Q: What is the target, and where does the binder sit?

A: It is a phage ABA sandwich domain-containing protein from Brevibacillus. The binder, a nanobody, is modelled against its strands, neighbouring loops and one helix residue.

Q: Here is the target sequence: MTEQQIIETLATKVMGWEKRDLQELDYWYHDGKVICRRGNWNPLQNKADAWMIVKKLEQEFDAVCLMKEGEEWRFYVGRYDADEYEATAPTAQEAICNVAIKAVEATE

And the starting nanobody: QVQLVESGGGLVQPGGRLRLSCAASGFTLPPFRMQWYRQSPGTERELVAAIAIKSGKTDYGDSVKGRFTISRDNAKTTVYLEMNSLKPEDTATYYCSAVYGFQQYWGRGTQVTVSS

In silico complex, binder last:
Amino acid sequence: MTEQQIIETLATKVMGWEKRDLQELDYWYHDGKVICRRGNWNPLQNKADAWMIVKKLEQEFDAVCLMKEGEEWRFYVGRYDADEYEATAPTAQEAICNVAIKAVEATE
Amino acid sequence: QVQLVESGGGLVQPGGRLRLSCAASGFTLPPFRMQWYRQSPGTERELVAAIAIKSGKTDYGDSVKGRFTISRDNAKTTVYLEMNSLKPEDTATYYCSAVYGFQQYWGRGTQVTVSS
């Protein structure tokens, strides 16, 4: 997947956001509200954006944990008596996003 | 009240073996994942082995693959690290860790020294 495909999947499949173009400006939209300009949200690079994914995953999983392991980060999510997903990456944001993609792909 | 207690560390010759144990208490359900990390002075803590408690899936650091084995007891309250073919570079403090809910918990560590 390209970086843009990952961001779009996370916005739509994890966050539940919709694309909306208003007056030729591009937005993410959810529950009757504009969330942000589509170019201003990048959880692969921005920690605050990635943390929005963490908080969403906390609503769906029984365990959510970010761990620093030497020079890499590990992110783990799990449901009791069900599925679990994990990934390592050079940054916390990448580990978070990689796990969220795995979780979404497993439900398809 | 959550506790992880390591045991089984000690001094051993190169080529030797040790078995570490980590007893978990204070959890109302088994942890989702338990791990062994190790750290030598002046280095960062590194993953040695991990086990997903429900599924039994394991993961190992590259330097210990084929020599170390992580396992769990039937009650899922204790994990073990079987350490074979020990080398001087395995000398470290070994820490047990557990993922439960939204936190990672740590034991105090047990020392393993591999020396002739």

How are substitutions judged?

A: Each step is compared with the reference, the best design so far. Structures and binding outcomes alike are computed, not measured. Substitutions are always in the nanobody, numbered sequentially rather than by an antibody scheme.

Q: What does D59Q+F102M do?

A: It gives a poorer predicted binder. In the reference, D59 in CDR2 forms a salt bridge with target R74, and F102 in CDR3 rests against target E58, A63 and V64. The variant has no reliable pose; losing either the charge or the ring may matter.

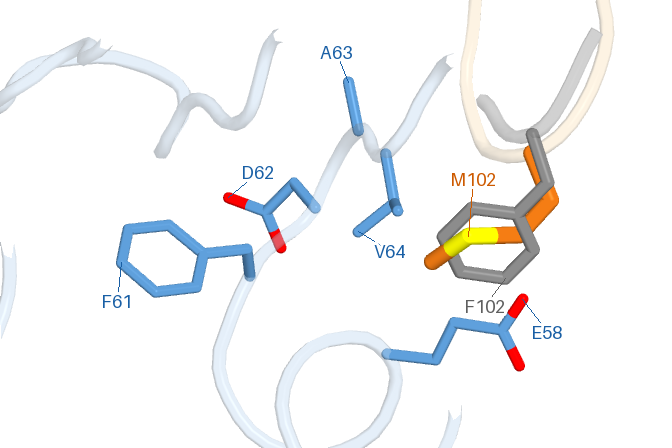
F102M, with the old side chain gray, the new one orange and target E58, A63 and V64 among the blue residues. Throughout, dashed lines are the polar contacts of just the one model drawn; the text counts only contacts that most of the models share.

Q: And K54N+D59I?

A: The modelled interaction gets weaker. These CDR2 substitutions remove the charges that pair with target D81 and R74, respectively. Neutral replacements cannot form salt bridges, a plausible cost, though their placement is uncertain.

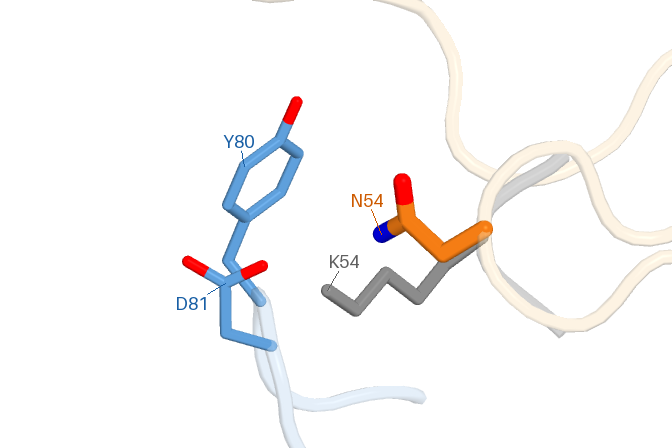
K54N overlaid on the reference pose, near target Y80 and D81.

Q: What about P30I+G101N?

A: It is predicted to impair binding. P30 in CDR1 touches target Y80, while G101 hydrogen-bonds to target V64, backbone to backbone. New contacts are unresolved, but replacing rigid proline and flexible glycine could reshape both loops.

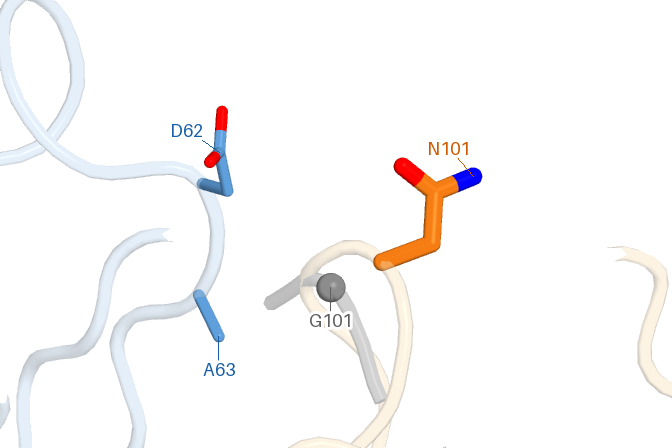
G101N beside target D62 and A63.

Q: How does R33Y+G101L fare?

A: It is inferior by the score. Tyrosine cannot keep the salt bridge from R33 in CDR1 to target E86, and leucine may crowd the backbone pairing with target V64. No dependable pose shows which matters.

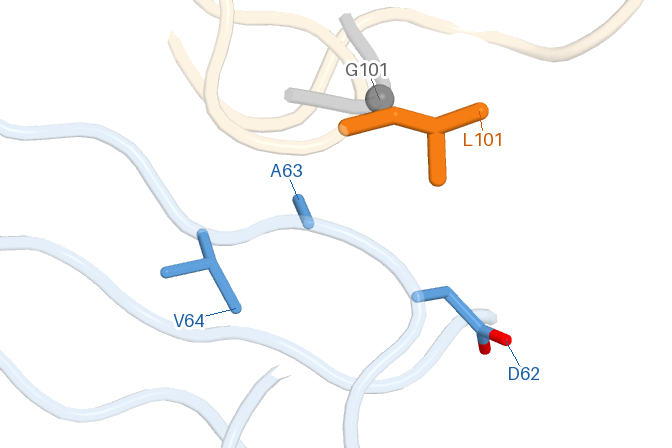
G101L overlaid near target D62, A63 and V64.

Q: And K57R+V99W?

A: This step is predicted to be damaging, so the starting design remains the reference. K57 in CDR2 has no consistent partner, whereas V99 in CDR3 nestles against target C65, M67 and Y76. Tryptophan may be too bulky there, though its position is uncertain.

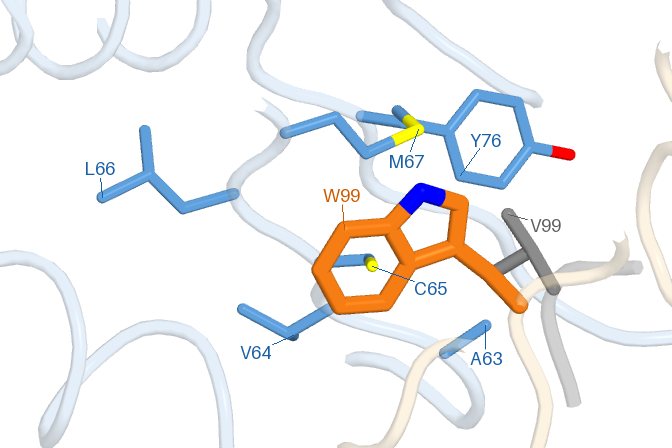
V99W overlaid near target C65, M67 and Y76.

Q: What happens with K54R+F102Y?

A: The modelled interaction gets stronger, and this becomes the reference. R54 keeps the salt bridge with target D81. Y102 preserves the ring's contacts and adds a hydrogen bond to the backbone of target E58. The added hydroxyl may explain the gain, but neither substitution is tested alone.

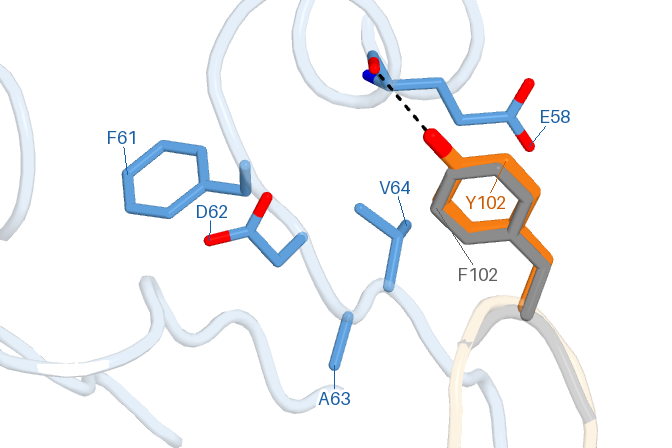
F102Y beside target E58, A63 and V64.

Q: What about F32Q+R33Y?

A: It is a far poorer predicted binder. F32 in CDR1 lies against target D62, A63, Y76, G78, R79 and Y80. Polar glutamine probably covers that broad patch badly, and the salt bridge to target E86 is forfeited too. The variant cannot be placed reliably.

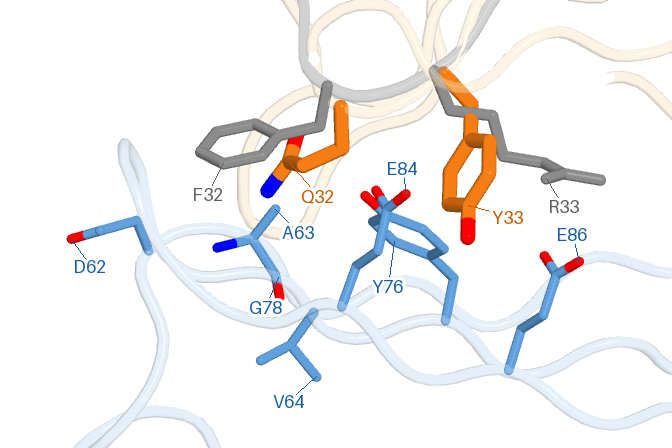
F32Q+R33Y overlaid near target A63, Y76, G78 and E86.

Q: And Q35E+Y102H?

A: Predicted binding is greatly impaired. Q35 in CDR1 only grazes target M67, but glutamate brings negative charge toward an acidic face. Histidine may not match tyrosine's reach to target E58. Without a trustworthy pose, both ideas remain inferences.

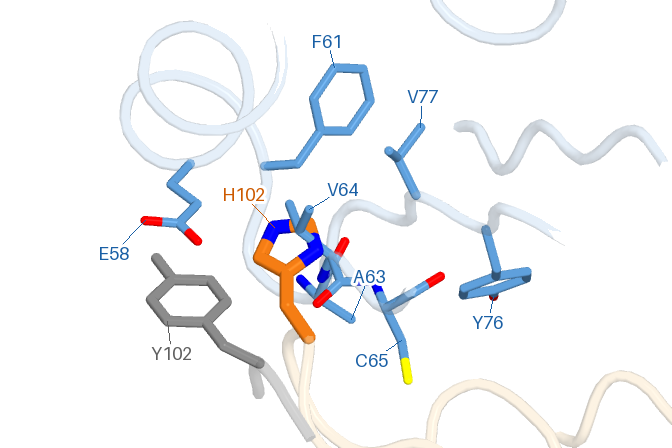
Y102H overlaid near target E58, F61 and V64.

Q: How does L29Y+Q103W compare?

A: It is far inferior by the score. L29 in CDR1 leans on target Y80, and Q103 in CDR3 just brushes target V64 and C65. The larger rings have no settled placement, and these modest contacts do not explain the drop.

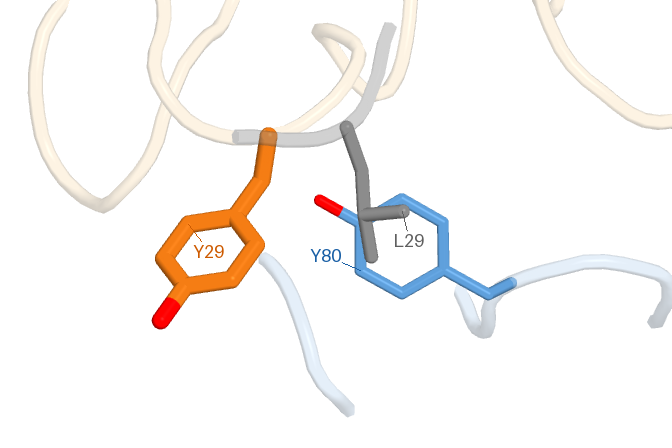
L29Y beside target Y80.

Q: What does Y102F+Q104R do?

A: The modelled interaction gets much weaker, leaving no clear pose. Phenylalanine lacks the hydroxyl for bonding to target E58, and arginine puts a charge where Q104 meets nonpolar target C65 and M67. Since the starting design accommodates F102, arginine may contribute, but it is not isolated.

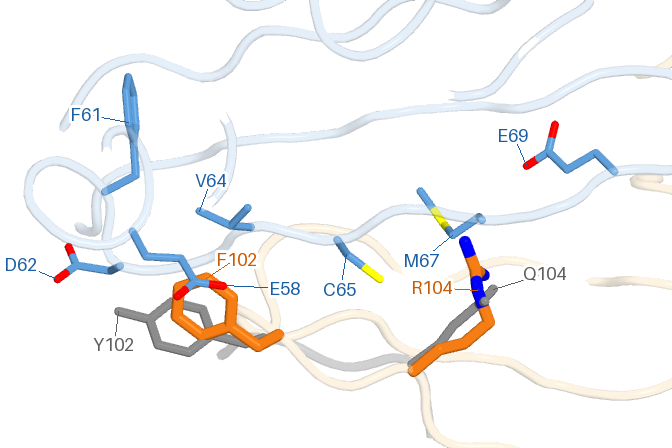
Y102F+Q104R overlaid near target E58, V64, C65 and M67.

Q: And S55A+G101V?

A: This is predicted to be very damaging. S55 in CDR2 only skims target E84 in the reference. Branched valine may distort the backbone pairing with target V64, although the new geometry is uncertain. Asparagine and leucine at 101 also appear in losing pairs, consistent with a preference for glycine.

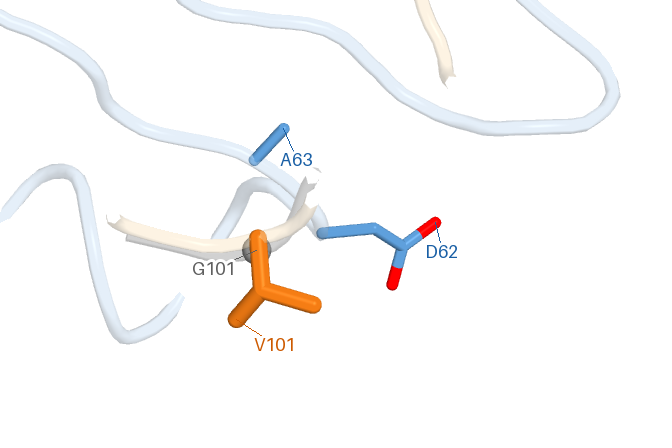
G101V beside target D62 and A63.

Q: What about D59S+Y102L?

A: The result is a much poorer predicted binder, with unresolved contacts. Serine gives up the charge that pairs with target R74, while leucine has neither ring nor hydroxyl to offer target E58. Either loss could be responsible.

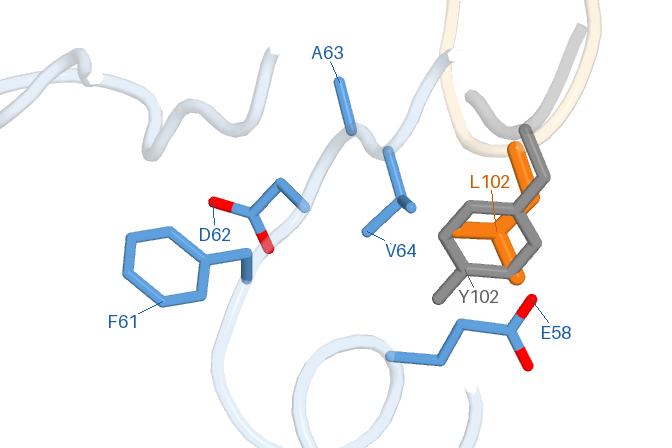
Y102L beside target E58, A63 and V64.

Q: How does L29R+R33L fare?

A: It is predicted to improve binding, and both substitutions join the reference. R29 still rests on target Y80. L33 loses the salt bridge to target E86 but touches target M67 as well as Y76, and no longer holds a positive charge near target R74. Nonpolar packing and less repulsion may help; tyrosine, also neutral, may have been too large or hurt by its partner substitutions.

Elsewhere, R54 gains hydrogen bonds to the target backbone at R79 and A82, and Y102 gains one at F61. D59 is no longer near target E86, while V99 loses contact with target Y76, and Q104 with target C65.

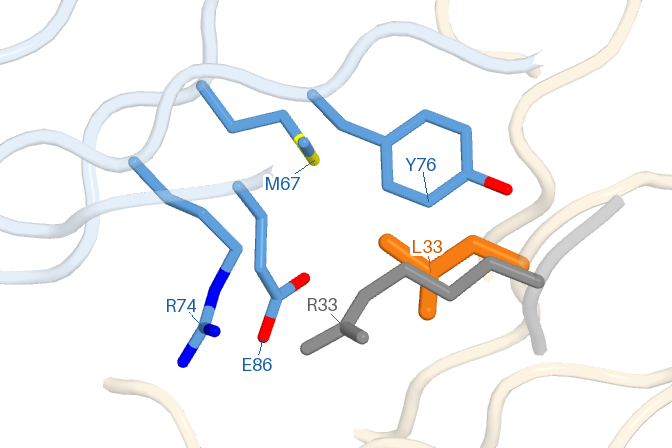
R33L among target M67, R74, Y76 and E86.

Q: And R54I+V99A?

A: By the score, it is far inferior. Isoleucine's side chain cannot hydrogen-bond to target R79 and A82, and alanine may leave a gap against target C65 and M67. No reliable pose separates these explanations.

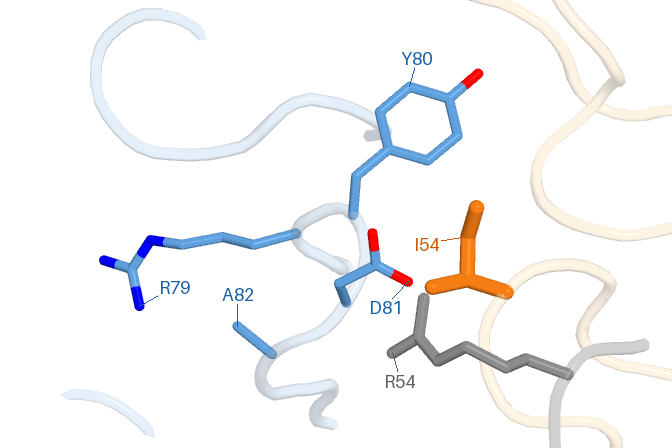
R54I beside target R79, Y80, D81 and A82.

Q: What happens with A52V+Y100E?

A: The modelled interaction weakens sharply. A52 in CDR2 hardly reaches target E84, and Y100 in CDR3 only grazes target Y80. Those contacts explain little and the new ones are unknown, though glutamate might disturb the loop or repel target acids.

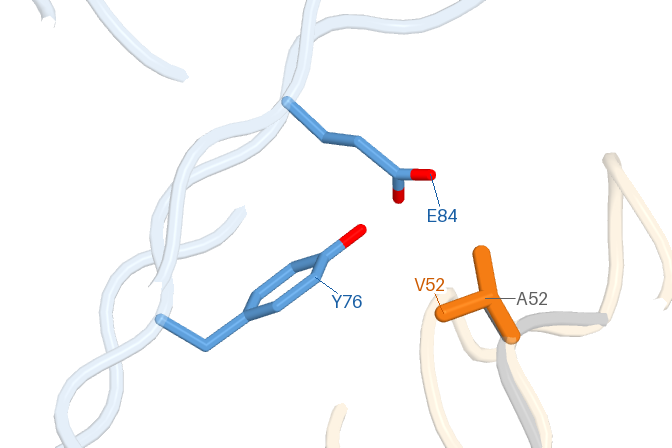
A52V overlaid near target Y76 and E84.

Q: What about F32H+Y102K?

A: It is predicted to impair binding severely. Histidine is smaller and more polar than the ring covering the patch around target Y76 and Y80. Flexible lysine probably cannot reproduce tyrosine's packing and bonds to target E58 and F61. Neither can be positioned with confidence.

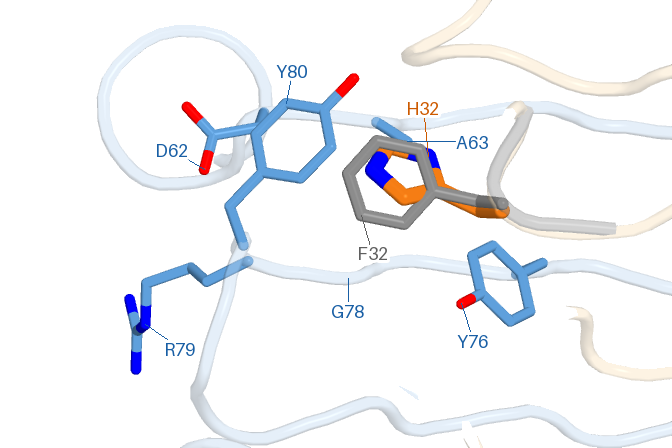
F32H overlaid near target A63, Y76 and Y80.

Q: And A52F+Q103E?

A: This step is predicted to be advantageous and becomes the reference. F52 lies against target Y76 and E86, apparently filling space that alanine leaves open, while E103, like glutamine, only brushes target V64 and C65. That suggests the ring helps, without isolating it.

Q35 and the backbone of framework L47 gain hydrogen bonds to target E69 as framework Y37 loses its own, and K57 forms a salt bridge with target E86. F32 loses contact with target D62, and L33 with target Y76.

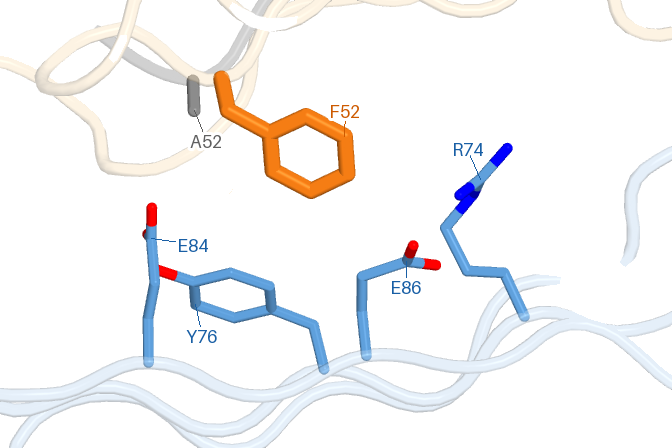
A52F among target R74, Y76, E84 and E86.

Q: Which design is best overall?

A: The one carrying L29R+R33L+A52F+K54R+F102Y+Q103E, a far better predicted binder than the start, with a confidently modelled interface: QVQLVESGGGLVQPGGRLRLSCAASGFTRPPFLMQWYRQSPGTERELVAAIFIRSGKTDYGDSVKGRFTISRDNAKTTVYLEMNSLKPEDTATYYCSAVYGYEQYWGRGTQVTVSS

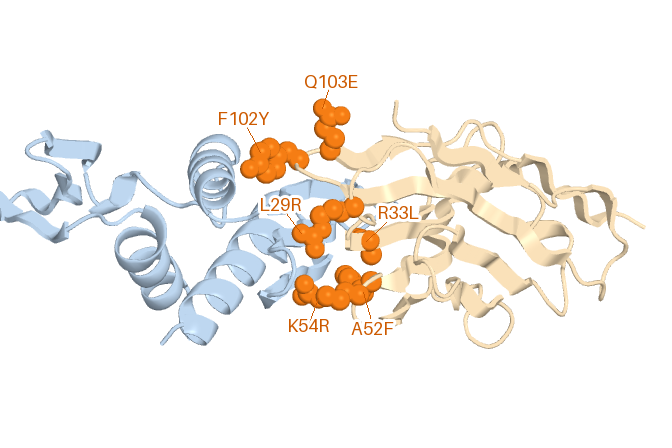
The final complex, with the target pale blue, the binder pale orange and side chains differing from the start as orange spheres.

Q: What does this target want from a binder?

A: The predictions favor aromatic rings at binder positions 32 and 52 around target Y76, and tyrosine at 102 for packing and hydrogen bonds to the target backbone. They favor medium-sized nonpolar side chains at 33 and 99 and neutral Q104 against target M67, with glycine at 101 pairing with target V64.

Around that core, binder R29, K57, D59 and E44 complement the charges of target D81, E86, R74 and K68, respectively. Binder R54 bonds to the target backbone, while Q35 and L47 hold target E69.

Because substitutions come in pairs, individual preferences remain tentative. Still, the predictions argue against adding a side chain at 101, greatly resizing 99, removing the charge at 54 or 59, or replacing F32 or Y102.